Target, a multi-ubiquitin domain-containing protein from Deinococcus: MTSNKEQHKPKPQPQHSVNIFINQKKHEVTAATMTPRQLLELAGEQPEQTKLSLKDQGQLHAYDNLDENVPLRNGMHFIATYIGSTPVS

Starting binder, a nanobody numbered sequentially along its chain: EVQLVESGGGLVQPGGSLRLSCAASDYTSGFTMLGWYRQAPGKGREFVAAIFRDGILAYADSVKGRFTISRDNSKNTVYLQMNSLRAEDTAVYYCAAPSSGGGRWSYWGQGTQVTVSS

Modelled complex:
């Protein structure tokens, strides 16, 4: 009844954030760039046993360097694919 | 060796708030990331939020806008502020960090129970 107005402070300036998908799960991240290692860690994957790829217009771009900088934009779809199942001999 | 201890769980009504803490002991070189995961009965562990050493924050879509992760480096502690809690947030909450240099989850806390019940 009397609580319909709260004191408004100026909004904080929006922190930069980007919504991306890793294996179809949406994540909000506060970064303009991330490395494939960070993206795989975020997805809960072991980076040395997993390949990260960007799906772009039906094409896959694989990242071979886990520590390169990947510029992020909203709507990027990453795929993490397990690759470390080779038996030890 | 890093040890992680969660605290701050409890029983709360829907719409309520809790603040979880993850205290890291024996932290000498810094983890690349510290994350919060949760596990509801009969389900696997689900990612909730993470903070990277360089300050990057990440959130699962299910908690975006309701949960805020933060860090107090002077206390070696990471916090999860949980607002607008719902029954589906009921779970054991774990903090976890990858091993140094390996990039995999090697350290887990014992967990803290959060129960949201009307």
């Amino acid at each position: 009844m009397t609580s319909n107005k709260e004191q408004h402070k100026p909004k904080p300036q929006p922190q930069h954030s980007v919504n991306i998908f890793i294996n179809q799960k949406k994540h909000e991240v506060t970064a303009a760039t991330m490395t494939p290692r960070q993206l795989l860690e975020l997805a809960g994957e072991q980076p040395e046993q997993t390949k990260l790829s960007l799906k772009d217009q039906g094409q896959l771009h694989a990242y071979d360097n886990l520590d390169e900088n990947v510029p992020l934009r909203n709507g990027m779809h990453f795929i993490a694919t397990y690759i470390g199942s080779t038996p030890v001999s | 060796e890093v040890q992680l201890v969660e605290s701050g769980g409890g029983l709360v009504q829907p719409g309520g708030s809790l603040r979880l803490s993850c205290a890291a002991s024996d932290y000498t070189s810094g983890f690349t990331m510290l994350g919060w995961y949760r596990q509801a009965p009969g389900k696997g562990r689900e990612f909730v939020a993470a903070i990277f050493r360089d300050g990057i924050l990440a959130y699962a879509d299910s908690v975006k806008g309701r949960f805020t992760i933060s860090r107090d480096n002077s206390k070696n502690t990471v916090y999860l502020q949980m607002n607008s809690l719902r029954a589906e947030d009921t779970a054991v909450y774990y903090c976890a960090a990858p091993s140094s240099g390996g990039g995999r989850w090697s350290y887990w806390g014992q967990g803290t129970q959060v129960t949201v019940s009307s």

The site on the target spans strand residues N19 and K26 to V29, a loop from T30 to M34, a helical face bearing R37, Q38, E41 and L42, and the stretch from G44 to P47. The nanobody meets it with all three CDRs and part of its framework. All structures and effects on binding are estimates from computation, not measurements. Each mutant is built on and compared with the reference, the best design up to that point.

The Y59R mutation in CDR2 is predicted to spare affinity for the target. Binder Y59 forms a backbone-to-backbone hydrogen bond with target E28. Arginine keeps this bond and adds a salt bridge to E28, while binder K64 no longer lies near the like-charged target K26. These apparently favorable changes bring no net benefit, and the starting design remains the reference.

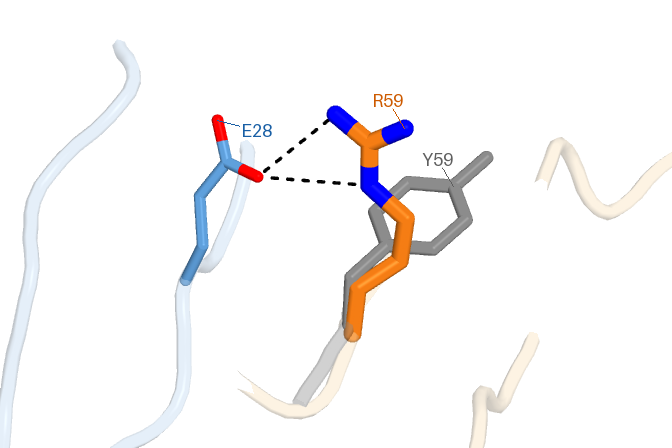
Y59R beside target E28, with the old binder laid onto the new pose; in close-ups the old side chain is gray, the new one orange and target residues blue. Only one of the repeated predictions is pictured each time, with dashes for its possible hydrogen bonds; the discussion ignores those that don't recur across predictions.

The CDR1 mutant M33Y is probably a worse binder, according to the prediction. Binder M33 rests against target E41, whereas the tyrosine mutant cannot be placed reliably on the target. A rigid ring may fit poorly where flexible methionine lies against the helix. M33 is retained.

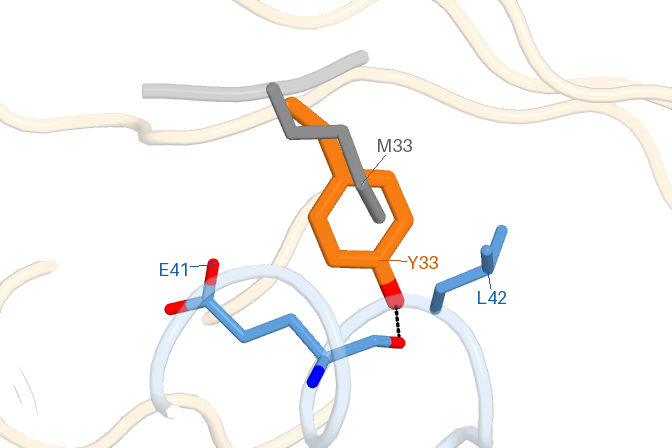
M33Y with target E41 and L42.

Y59F strengthens the modelled interaction with the target. Removing the hydroxyl leaves the backbone bond to target E28 intact, and binder R104 loses its contact with target Q46. Neither observation explains the gain. This mutant becomes the reference.

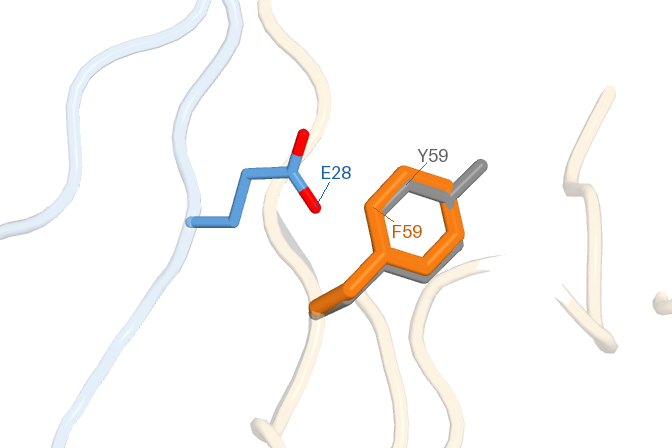
Y59F with target E28.

With F52V and F59V together in CDR2, the binder's hold is expected to loosen greatly. In the reference, binder F52 lies against target M34 and Q38, and F59 bonds to target E28. The mutant adopts a different pose, in which V52 only grazes target L60 and V59 has no stable contact. Losing aromatic bulk may undermine the original arrangement, but the two effects cannot be separated. Both phenylalanines stay.

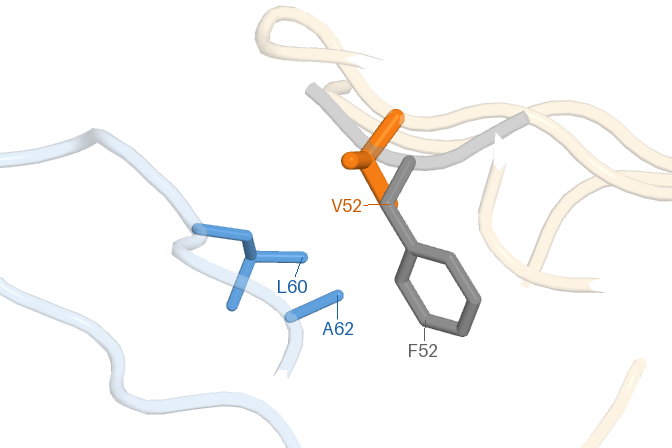
F52V with target L60 and A62, the old binder laid onto the new pose.

For F59I, the computed verdict is an impaired binder. Isoleucine makes the same backbone bond to target E28 as phenylalanine, so the contacts do not account for the loss. Hydrophobicity alone appears insufficient here, and the reference is unchanged.

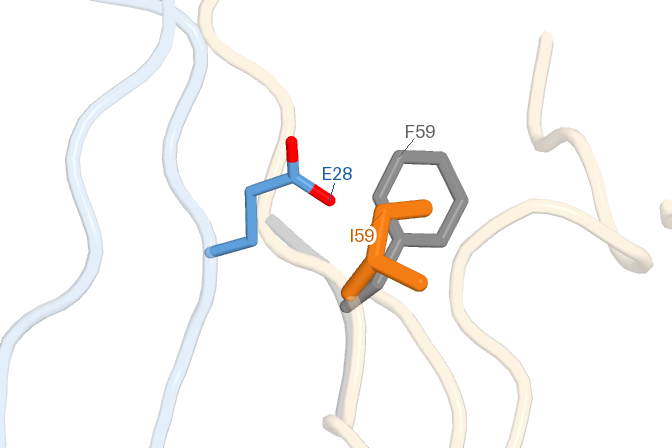
F59I with target E28.

Compared with the reference, the binder carrying P98I and R104N in CDR3 shows a predicted gain in affinity. Binder P98 scarcely reaches target E41, whereas I98 packs against it, plausibly along the nonpolar part of the glutamate side chain. Position 104 has no persistent target contact as either arginine or asparagine. The added packing is a possible cause, although neither mutation is tested alone. Both enter the reference.

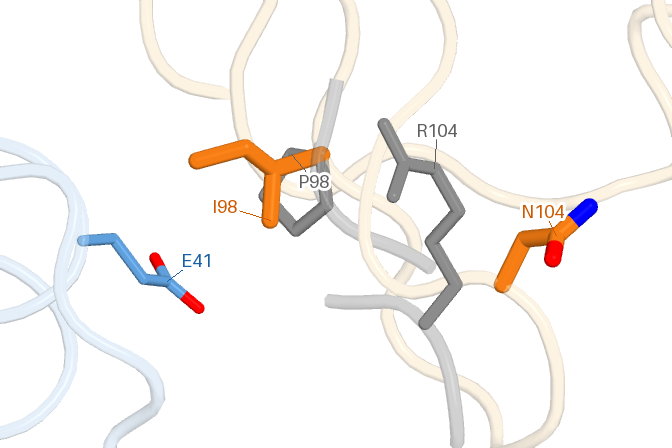
P98I and R104N with target E41.

The paired F52H and W105L mutations severely compromise predicted affinity. In the reference, binder F52 covers target M34, Q38 and L42, while W105 in CDR3 lies along target G44, E45 and Q46. The mutant yields no dependable pose. Histidine is more polar than phenylalanine and leucine is smaller than tryptophan, so either could weaken its patch. Neither is kept.

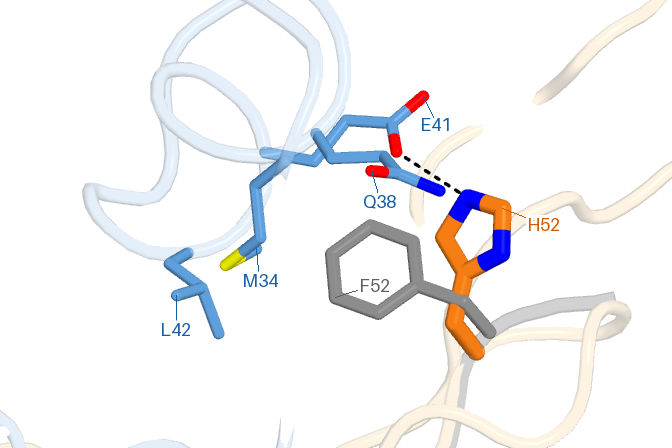
F52H with target M34, Q38, E41 and L42.

The CDR2 mutant I56Y is modelled as a much worse binder. Binder I56 nestles against target A31 and M34, a small nonpolar surface suited to an aliphatic side chain. With tyrosine, the binder's placement becomes uncertain, perhaps because the larger ring does not fit. I56 is retained.

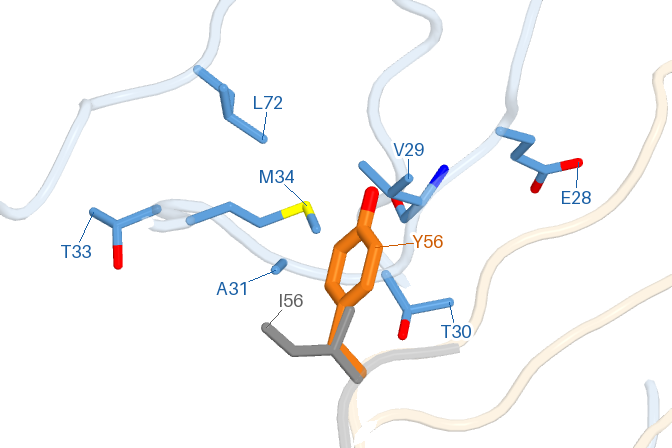
I56Y laid onto the earlier design's pose, with target E28 to A31, T33, M34 and L72.

Together, G55T and L57R in CDR2 sharply weaken the computed interaction. Binder G55 makes only glancing contact with target T30, while L57 packs against T30 and forms hydrogen bonds to it through the backbone. No convincing complex emerges for the mutant. Threonine could restrict a turn that relies on glycine, or arginine could disturb the packing, and the pair does not distinguish these possibilities. Both mutations are discarded.

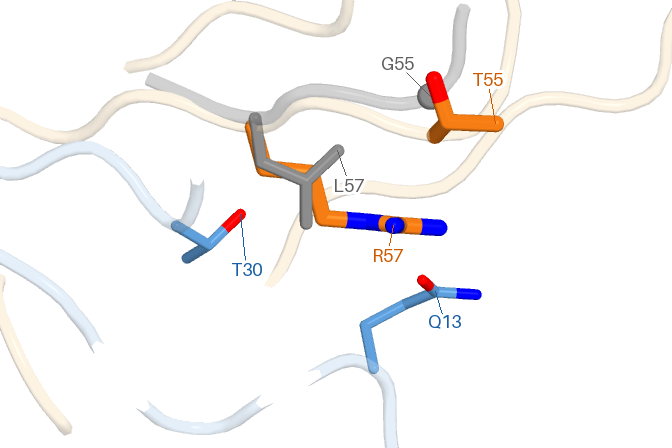
G55T and L57R with target Q13 and T30.

With F52P present, the hold on the target is predicted to slacken markedly. The phenylalanine's contacts with target M34, Q38 and L42 give way to an unresolved pose. Proline removes the aromatic surface and constrains the backbone, and either change could disrupt CDR2. All three mutants that replace F52 fare badly, though only this one isolates the position. The reference stands.

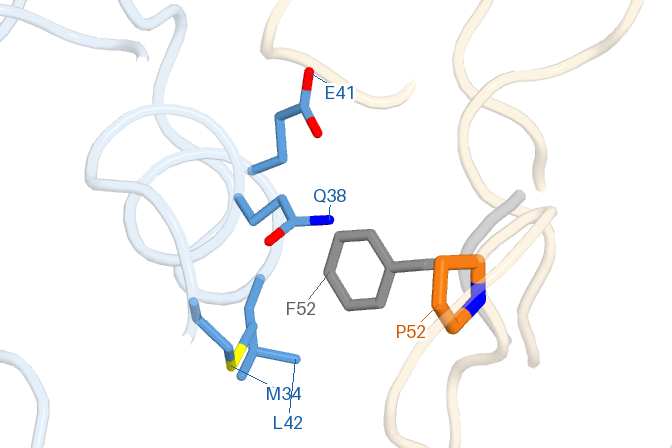
F52P laid onto the earlier design's pose, with target M34, Q38, E41 and L42.

W105Y gives a strongly impaired binder in the prediction. Binder W105 spreads across target G44, E45 and Q46, but tyrosine maintains no contact with the target. The broad indole ring appears to supply reach and surface that a smaller side chain lacks, even an aromatic one. W105 stays.

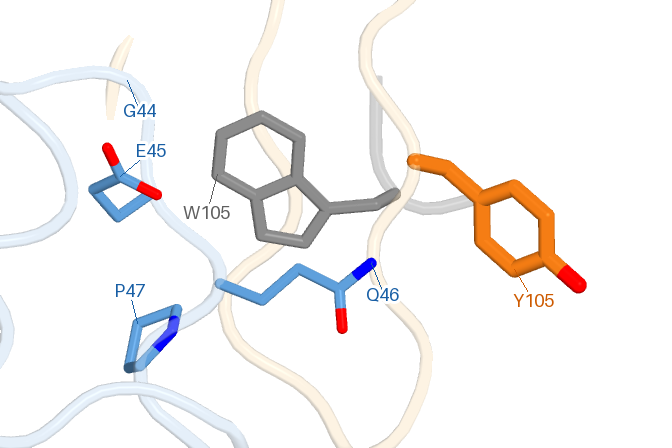
W105Y with target G44, E45, Q46 and P47.

Relative to the reference, F59L shows a loss of computed affinity. As with isoleucine, the backbone bond to target E28 survives and the contacts reveal no cause. A flat ring may support this part of the binder better than a branched aliphatic group does. F59 is retained.

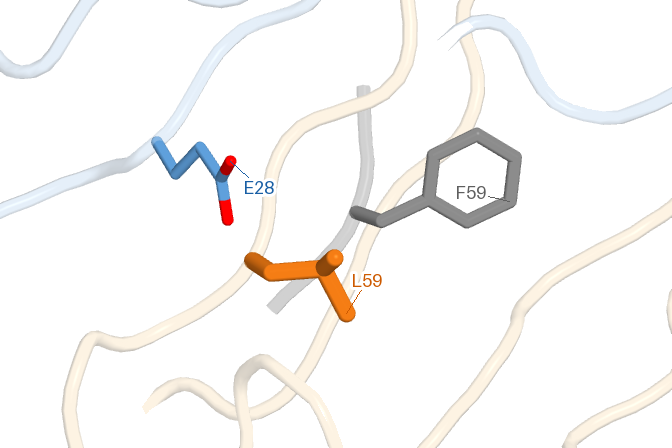
F59L with target E28.

The F59W mutation is expected to reduce affinity substantially. Tryptophan keeps the backbone bond to target E28, adds another hydrogen bond to it, and packs against target E28 and T30. Nearby, binder K64 gains a salt bridge with E28 and moves away from target K26, but loses its hydrogen bond to target N19. The larger ring may disturb the surrounding fit by more than the new contacts repay. The mutation is not kept.

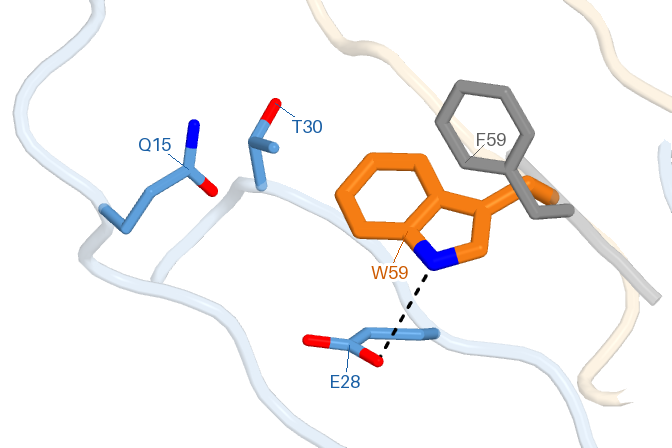
F59W with target Q15, E28 and T30.

The double mutant I56D and F59R is predicted to be a far worse binder. It has no trustworthy pose, so neither the packing of binder 56 on target A31 and M34 nor the bond from binder 59 to target E28 can be confirmed. Arginine at 59 is tolerated in the starting design, which casts suspicion on placing a charged aspartate against a nonpolar patch. That comparison involves a different background, however, and I56D is not tested alone. The reference is unchanged.

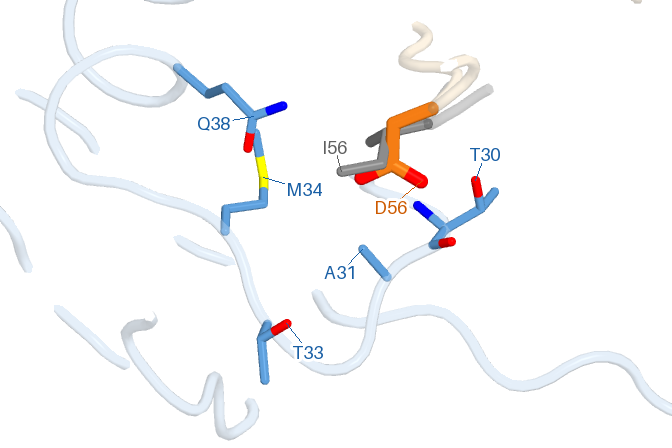
I56D laid onto the earlier design's pose, with target T30, A31, T33, M34 and Q38.

T32R in CDR1 greatly strengthens the predicted interaction. Binder T32 forms a hydrogen bond with target E41. Arginine instead makes a salt bridge to E41 and packs against both E41 and target R37. Charge pairing and the longer side chain's packing appear to outweigh any repulsion from R37. This mutant becomes the reference.

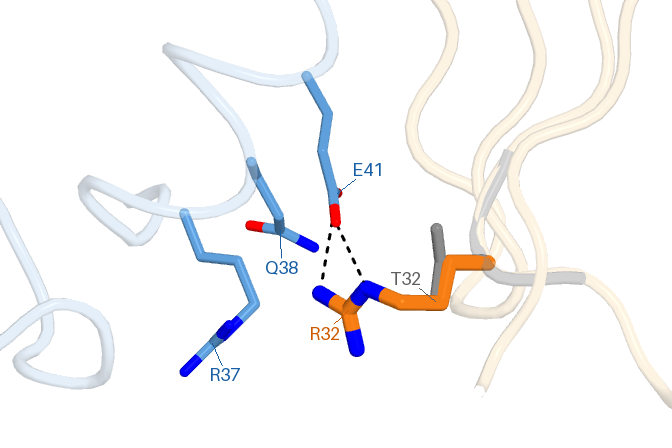
T32R with target R37, Q38 and E41.

With R32Q, the modelled hold on the target loosens considerably. Binder R32 pairs with target E41 and lies along target R37, whereas the glutamine mutant has no well-defined pose. Glutamine can form hydrogen bonds but is shorter and uncharged, which suggests that polarity cannot substitute for arginine's charge and reach. R32 is retained.

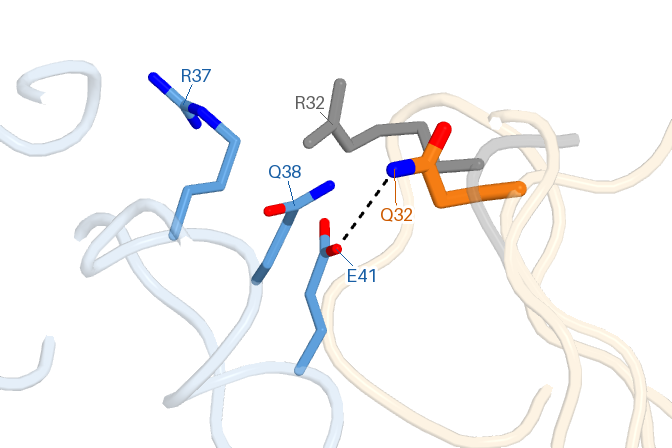
R32Q with target R37, Q38 and E41.

The best design carries T32R, Y59F, P98I and R104N. It is predicted to bind far better than the starting nanobody, and its interface is modelled with confidence.

Final sequence: EVQLVESGGGLVQPGGSLRLSCAASDYTSGFRMLGWYRQAPGKGREFVAAIFRDGILAFADSVKGRFTISRDNSKNTVYLQMNSLRAEDTAVYYCAAISSGGGNWSYWGQGTQVTVSS

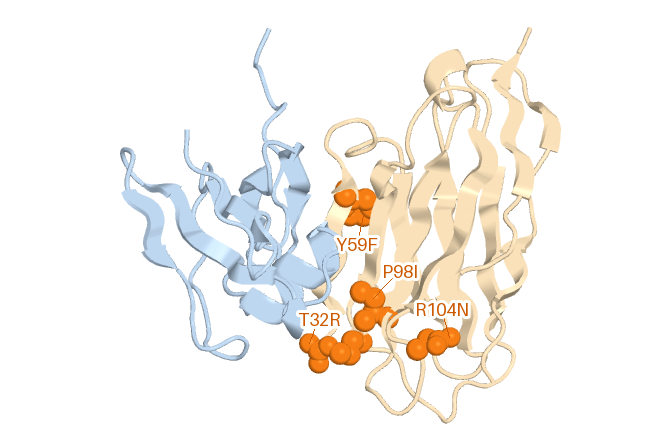
The final complex, with the target pale blue, the binder pale orange and side chains that differ from the start as orange spheres.

Against this target, the predictions favor a binder that pairs with the strand and adjoining loop while covering the helix. Binder 57, 59 and 61 make backbone bonds to target T30, E28 and K26, respectively. Binder D61 also forms a salt bridge with target K26, K64 and D54 hydrogen-bond to target N19 and Q38, and F47 and A58 pack on target L42, although these five side chains are not varied.

The preferred side chains are a long, positive arginine at binder 32 for target E41, phenylalanine at 52 over target M34, Q38 and L42, and a compact aliphatic residue at 56 against target A31 and M34. Tryptophan is favored at 105, where it finally rests on target E45 to P47, and phenylalanine does best among the residues tried at 59. Isoleucine at 98, against target E41, is supported only in combination with N104.

The predictions argue against tyrosine at binder 33 or 56, glutamine at 32, proline at 52, a smaller ring at 105, and branched aliphatic residues or tryptophan at 59. Charge at 56 and changes at 55 and 57 are suspect, on the evidence of paired mutations only. As position 59 shows, added contacts do not by themselves improve predicted binding.